# Mutating a nanobody against alkaline phosphatase

The target was alkaline phosphatase from an uncultured Gammaproteobacteria bacterium, possibly a single domain of it: MSVDVIQTGDANDNQLMGDDADNIIRGLAGDDTITGNQGDDALSGGLGSDTFDYNSNNDGHDIITDFNLSEGDKLDISDLIDYQSGDNLADFVGIENIGNDSIVHIDLDGAGSGQSYVSITLFNTTLSFEDLSNANALIVL

The starting nanobody, numbered sequentially along its chain, was: QVQLQESGGGLVQPGGSLRLSCAASGSIISDLDVGWYRQPPGKQREWVATILPGGFILYADSVKGRFAISRDNAKNTVYLQMNDLKPEDTAVYYCNADDGAAESWGQGTQVTVSS

Structure prediction before any mutation:
């Protein structure tokens, strides 16, 4: 069933989950796990080491307003992609920098011919694939 | 800690317009998730509209097409333009901002829509 369009955590470690509509989810302080599900969501981890968890077939375009590698923020795509030993992660994940933002493109099957992609805008955050990889910010297994 | 000051409420006839202001101090408003909420008489506070860093905006269904949220970075202020007001829009309107650590609320401003 539906949840509130806007959800707000507290200073503790929270688990926040949207529905299939467009949601605004704000974790505030703490090490939060945020799942937008379907829809075009706006997500904020706040302070702390936050995980943005993508664990279903998504067809929306999310924005993360405050993704921060130095705080230990991560994208968890382990349940979204079919990545296995010997695969090339670059076949699943691409980064496009537009202005001051980065757009993370996730090809669910890594074949380049997939029907559905997850697209995540990291607002005001300029990162390369190597930045995410070196910081261990992509959870793939 | 951001501080918020609402203004612009008042008495208006149905079909009329009001513009609410939420002035911020202590933080740069363009870095904040800023929202408007309202509490109708005898009811729980409900979300109305939110503007995010980068200018992304979302509205409650009950106000889509009638209300417009905007931000003036030079004045460190968020506005809520309310058009085609109805008696059910009567409420105390609150500004809320989120800086990533905690929420802050303004004191509220009363909007009364009555003929």
């Amino acid at each position: 069933m539906s949840v509130d369009v806007i959800q707000t955590g507290d200073a503790n470690d929270n688990q926040l989950m949207g529905d299939d509509a467009d949601n605004i989810i704000r974790g505030l302080a703490g090490d939060d796990t945020i799942t937008g599900n379907q829809g075009d969501d706006a997500l904020s981890g706040g302070l702390g080491s936050d995980t943005f968890d993508y664990n279903s077939n998504n067809d929306g375009h999310d924005i993360i307003t405050d993704f921060n590698l130095s705080e230990g923020d991560k994208l968890d795509i382990s349940d979204l992609i079919d990545y296995q030993s010997g695969d090339n992660l670059a076949d699943f994940v691409g980064i496009e920098n537009i202005g001051n933002d980065s757009i993370v493109h996730i090809d669910l099957d890594g074949a380049g011919s997939g029907q559905s992609y997850v697209s995540i805008t990291l607002f005001n955050t300029t990162l390369s694939f190597e930045d995410l990889s070196n910081a261990n910010a992509l959870i793939v297994l | 800690q951001v501080q918020l000051q609402e203004s612009g409420g008042g008495l208006v006839q149905p079909g009329g317009s009001l513009r609410l202001s939420c002035a911020a101090s202590g933080s740069i408003i363009s870095d904040l998730d800023v929202g408007w909420y309202r509490q109708p008489p005898g009811k729980q506070r409900e979300w109305v509209a939110t503007i995010l860093p980068g200018g992304f905006i979302l509205y409650a269904d009950s106000v889509k097409g009638r209300f417009a949220i905007s931000r003036d970075n030079a004045k460190n202020t968020v506005y809520l333009q309310m058009n085609d007001l109805k008696p059910e829009d009567t409420a105390v309107y609150y500004c809320n901002a989120d800086d990533g650590a905690a929420e802050s609320w303004g004191q509220g401003t009363q909007v009364t829509v009555s003929s």

All structures were computed, and every binding outcome is a prediction from a modeled interface rather than a measurement.

## Leu52 to Tyr

The nanobody's Leu52, in CDR2, only grazed the target's Ala42 and Thr65. The predicted effect of changing it to Tyr was positive, and this mutant became the current lead.

Tyr52 rested against Thr65, probably because the longer ring bridged a gap that Leu had left. Contacts also shifted elsewhere, so the gain may not have been purely local. The binder's Trp47 traded the target's Val5 for Met1, Val3 and Ile24, while its Thr50 and Leu58 left Ile24.

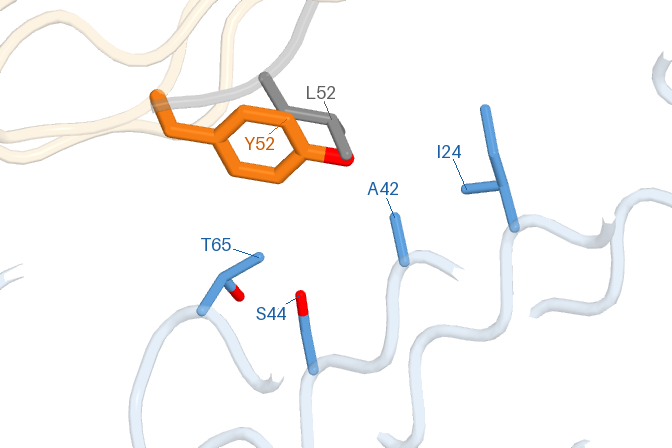
Leu52 to Tyr, with the old side chain in gray, the new one in orange and the target's Ile24, Ala42, Ser44 and Thr65 in blue. These views use one predicted model apiece and draw its polar contacts as dashes; the description keeps to bonds found in a majority of the models.

## Leu58 to Phe

In the current lead, Leu58 of CDR2 lay against the target's Met1. Replacing it with Phe was predicted to be very harmful, and Leu stayed.

The ring settled on the target's Ile24 and Ala42 instead. The binder's Trp47 lost Met1 and Val3, and its Tyr59 lost a backbone hydrogen bond to Met1. The bulkier residue apparently gained its contacts at the expense of the hold on the target's N-terminus.

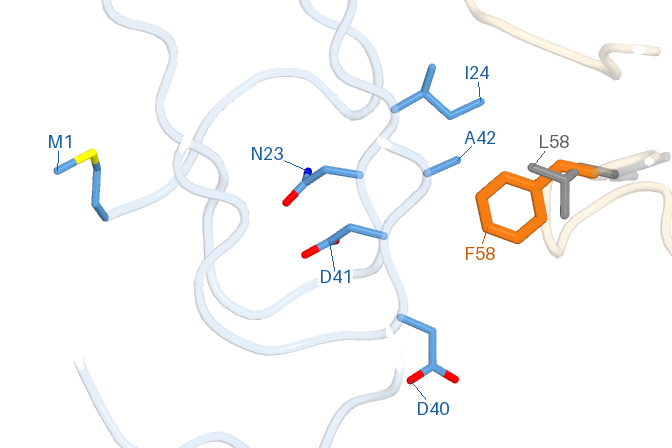
Leu58 to Phe, shown with target residues including Met1, Ile24 and Ala42.

## Asp33 to Thr

Asp33, in CDR1, made only glancing contact with the target's Ser44. Its mutation to Thr was expected to help and was carried forward.

Thr33 had no lasting contact with the target, so the contacts did not explain the gain. Possibly it helped to remove a charge that had no partner across the interface, especially against such an acidic target.

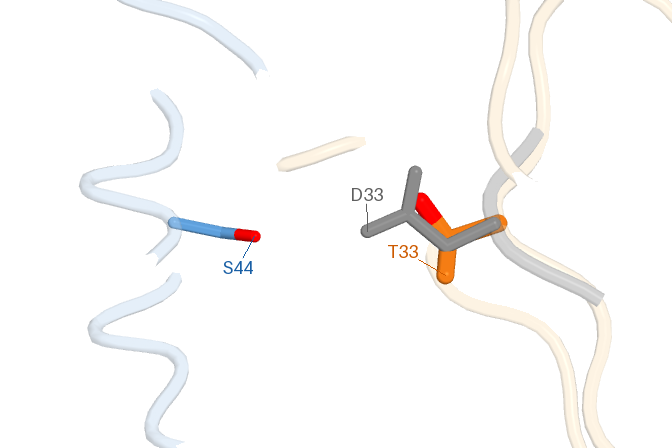
Asp33 to Thr, shown with the target's Ser44.

## Phe56 to Leu

The next mutation put Leu in place of CDR2's Phe56, which sat on the target's Ile63 and Phe123. It was predicted to be advantageous and joined Tyr52 and Thr33 in the current lead.

Leu56 stayed against Phe123 but gave up Ile63. A smaller, more flexible hydrophobic side chain may have fitted this patch more comfortably than a rigid ring, even though it touched less of the target.

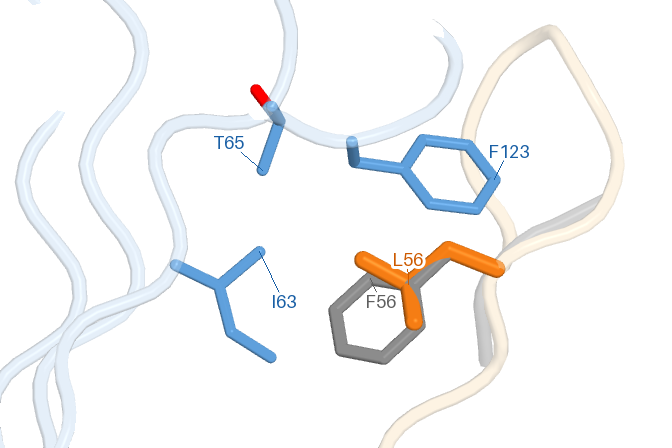
Phe56 to Leu, shown with the target's Ile63, Thr65 and Phe123.

## Glu103 to Asp

Glu103, in CDR3, formed a salt bridge with the target's Arg26. Shortening it to Asp was predicted to be harmless but brought no gain, so Glu remained.

Asp103 made the same salt bridge. Either acid could evidently reach the long, flexible arginine.

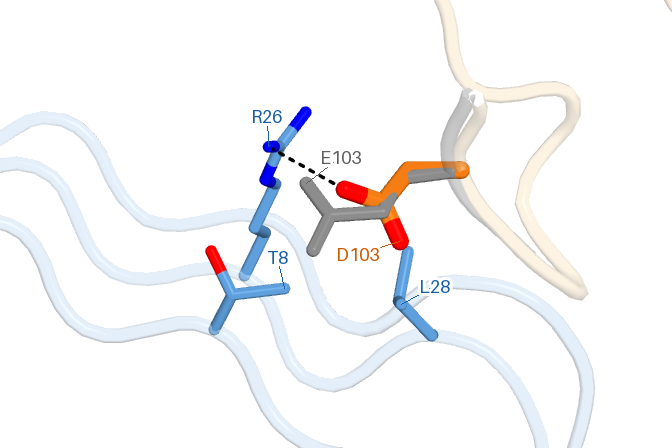
Glu103 to Asp, shown with the target's Thr8, Arg26 and Leu28.

## Gly54 to Val

Gly54 of CDR2 just brushed the target's Phe123 and Asn124. With Val there, the predicted effect was negative, and the mutant was dropped.

Val54 made fuller contact with both residues, so the contacts alone did not account for the loss. Glycine often adopts turn conformations that strain a β-branched residue, and that cost may have outweighed the added packing.

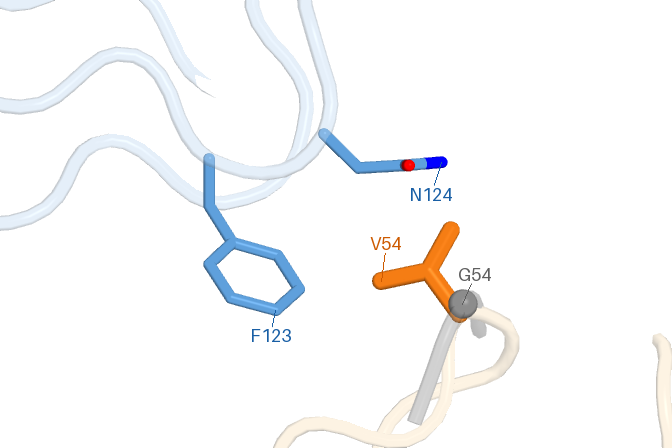
Gly54 to Val, shown with the target's Phe123 and Asn124.

## Tyr59 to Val

The backbone of Tyr59, in CDR2, was hydrogen-bonded to that of the target's Met1. A change to Val was predicted to be tolerated, with no real advantage, and the current lead stood.

Val59 kept the bond. Since the interaction used main-chain atoms, the aromatic ring had probably contributed little to it.

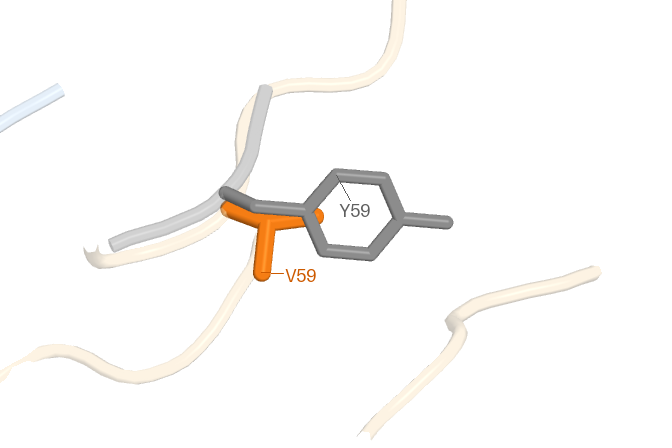
Tyr59 to Val, with no target residue near enough to be drawn.

## Leu56 to Val

This mutant shortened the binder's Leu56, which leaned on the target's Phe123, to Val. The change was expected to hurt badly and was not kept.

Val56 still touched Phe123, leaving no lost contact to explain so large a drop. Shape may have mattered, since Val branches right beside the backbone and could fit poorly where Leu branches farther out.

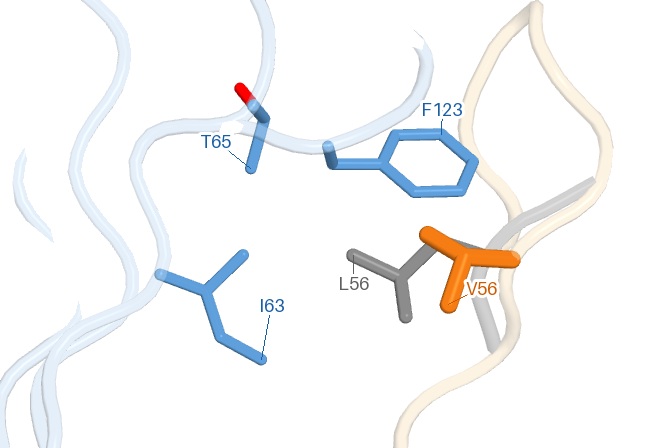
Leu56 to Val, shown with the target's Ile63, Thr65 and Phe123.

## Glu103 to Arg

Here the binder's Glu103, the salt-bridge partner of the target's Arg26, became Arg. Reversing the charge was predicted to be severely damaging, and the current lead kept Glu.

Arg103 lay against the target's Thr8 and hydrogen-bonded to it, but also placed a positive charge near Arg26. The binder's Asn96 lost its hydrogen bond to Arg26, while its Thr33 gained one along with close contact. Trading attraction for repulsion was the likely cause, consistent with Asp having been tolerated.

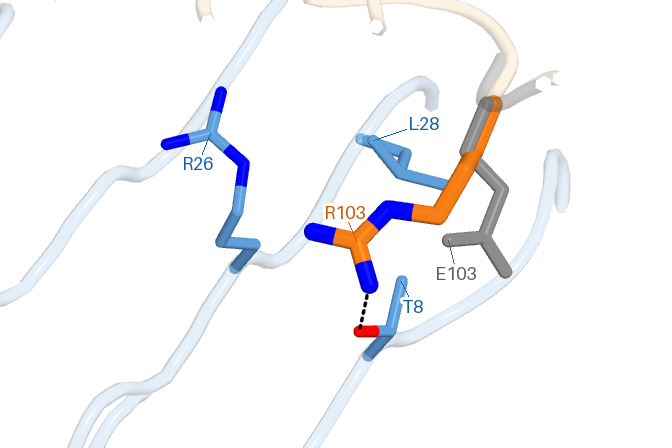
Glu103 to Arg, shown with the target's Thr8, Arg26 and Leu28.

## Leu58 to Ala

The binder's Leu58, resting on the target's Met1, was trimmed to Ala. This mutation was predicted to be harmful and was discarded.

Ala58 made no consistent target contact. The binder's Trp47 lost Met1, and its Tyr59 and Asp61 lost their backbone hydrogen bonds to that residue, although Leu56 picked up the target's Ile63. Both Ala and Phe had loosened the N-terminus, suggesting that Leu was well sized to hold it.

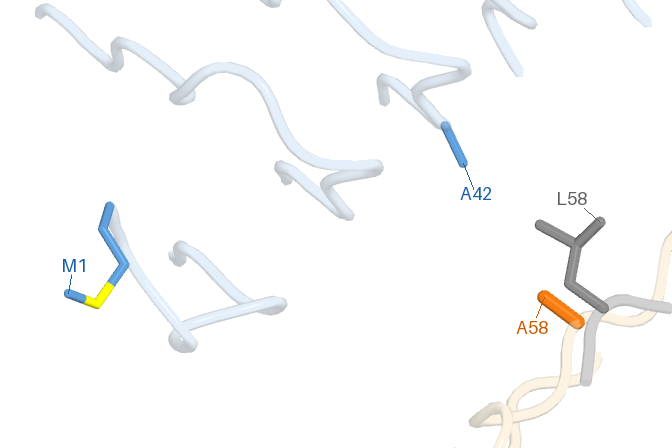
Leu58 to Ala, shown with the target's Met1 and Ala42.

## Tyr59 to Arg

Arg was substituted for the binder's Tyr59, whose main chain bonded to the target's Met1. The predicted effect was neutral, so Tyr was retained.

The backbone bond survived again. With aromatic, small hydrophobic and charged residues performing alike, this side chain seemed to matter little to the interface.

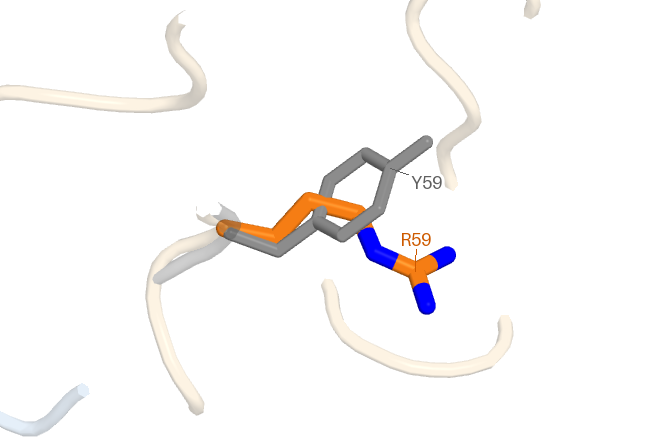
Tyr59 to Arg, with no target residue close enough to appear.

## Gly100 to Lys

Gly100, in CDR3, made backbone hydrogen bonds with the target's Ala29 and Leu47. Introducing Lys was predicted to be harmless, though no improvement, and the current lead was unchanged.

Lys100 preserved those bonds and laid its side chain along the target's Gly46 and Leu47. There was evidently room for a side chain, but the main chain probably did the useful work.

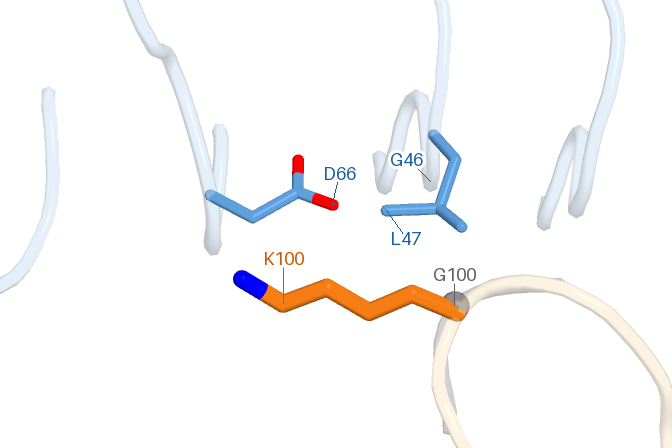
Gly100 to Lys, shown with the target's Gly46, Leu47 and Asp66.

## Leu56 to Gly

Mutating the binder's Leu56 to Gly removed the side chain that met the target's Phe123. This was expected to hurt, and Leu stayed.

Gly56 hardly reached Phe123. The binder's Tyr52 and Leu58 made contact with it instead, and Leu58 also met the target's Ile63. This partial compensation may explain why Gly cost less than Val. Side-chain size alone could not account for the order at this position.

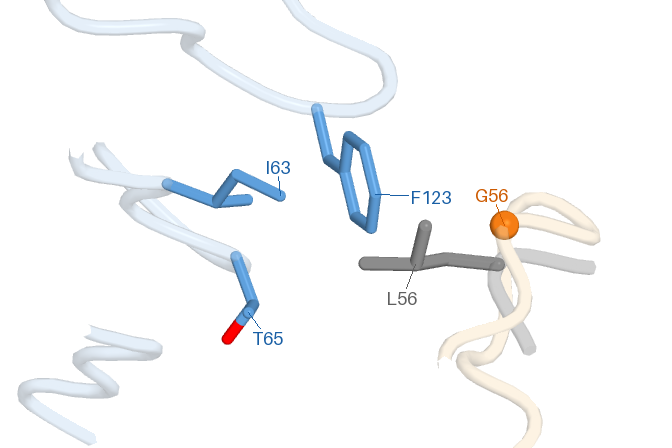
Leu56 to Gly, shown with the target's Ile63, Thr65 and Phe123.

## Asp98 to Ile

Asp98 of CDR3 formed a salt bridge with the target's Arg26 and touched its Leu28. For the change to Ile, the predicted effect was negative, and the mutant was set aside.

Ile98 lay against both residues but could not pair with the charge. The binder's Tyr37 gained a hydrogen bond to Arg26, while its Gly100 lost the backbone bond to the target's Ala29. The new contacts apparently failed to repay these polar losses.

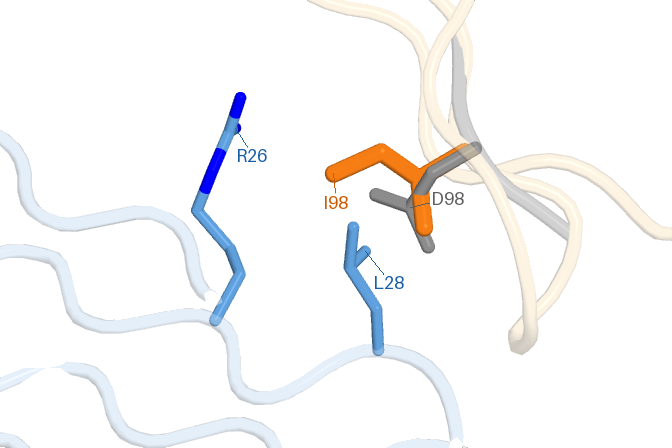
Asp98 to Ile, shown with the target's Arg26 and Leu28.

## Gly100 to Pro

Pro replaced the binder's Gly100, whose backbone bonded to the target's Ala29 and Leu47. The mutation was predicted to be highly damaging and was rejected.

Pro100 touched Leu47, but the backbone bonds were gone. Proline lacks an amide hydrogen and restricts the main chain, which plausibly explains why it failed where Lys was tolerated.

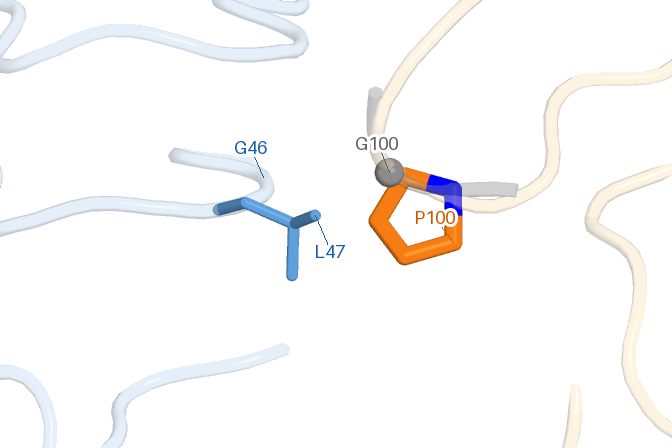
Gly100 to Pro, shown with the target's Gly46 and Leu47.

## The final design

The best design combined Leu52 to Tyr, Asp33 to Thr and Phe56 to Leu. It was predicted to bind far better than the starting nanobody, with an interface modeled at high confidence.

Its sequence was: QVQLQESGGGLVQPGGSLRLSCAASGSIISDLTVGWYRQPPGKQREWVATIYPGGLILYADSVKGRFAISRDNAKNTVYLQMNDLKPEDTAVYYCNADDGAAESWGQGTQVTVSS

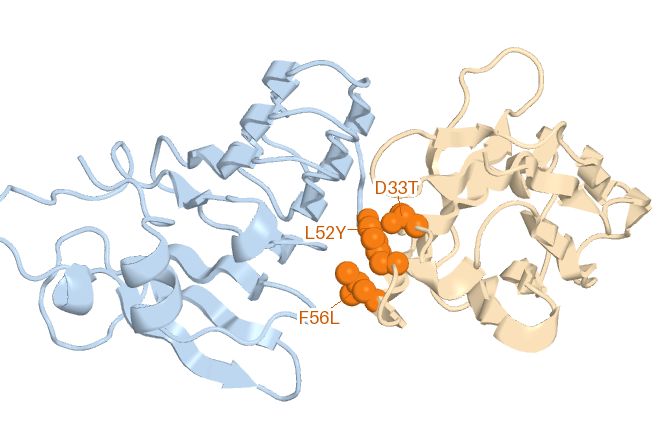
The final complex, with the target in pale blue, the binder in pale orange and the side chains that differ from the start as orange spheres.

## What this target wants from a binder

Around the target's Arg26, the predictions favored acidic partners: Asp at binder position 98 and Glu or Asp at 103, accompanied by a hydrogen bond from Asn96. They also favored a residue at 100, such as Gly or Lys, whose backbone could bond to the target's Ala29 and Leu47.

In CDR2, the predictions favored fit over bulk: Tyr52 against the target's Thr65, Leu56 against Phe123, Leu58 against Met1, and Gly at 54. The binder's Trp47 and Asp61, never mutated, also held the target's N-terminus in the model, as did the backbone of position 59, where the side chain mattered little. In CDR1, neutral Thr33 was preferred to Asp.

The changes predicted to be most costly were Arg at 103, Pro at 100, Val at 56 and Phe at 58. The predictions also argued against Ile at 98, Val at 54, Gly at 56 and Ala at 58.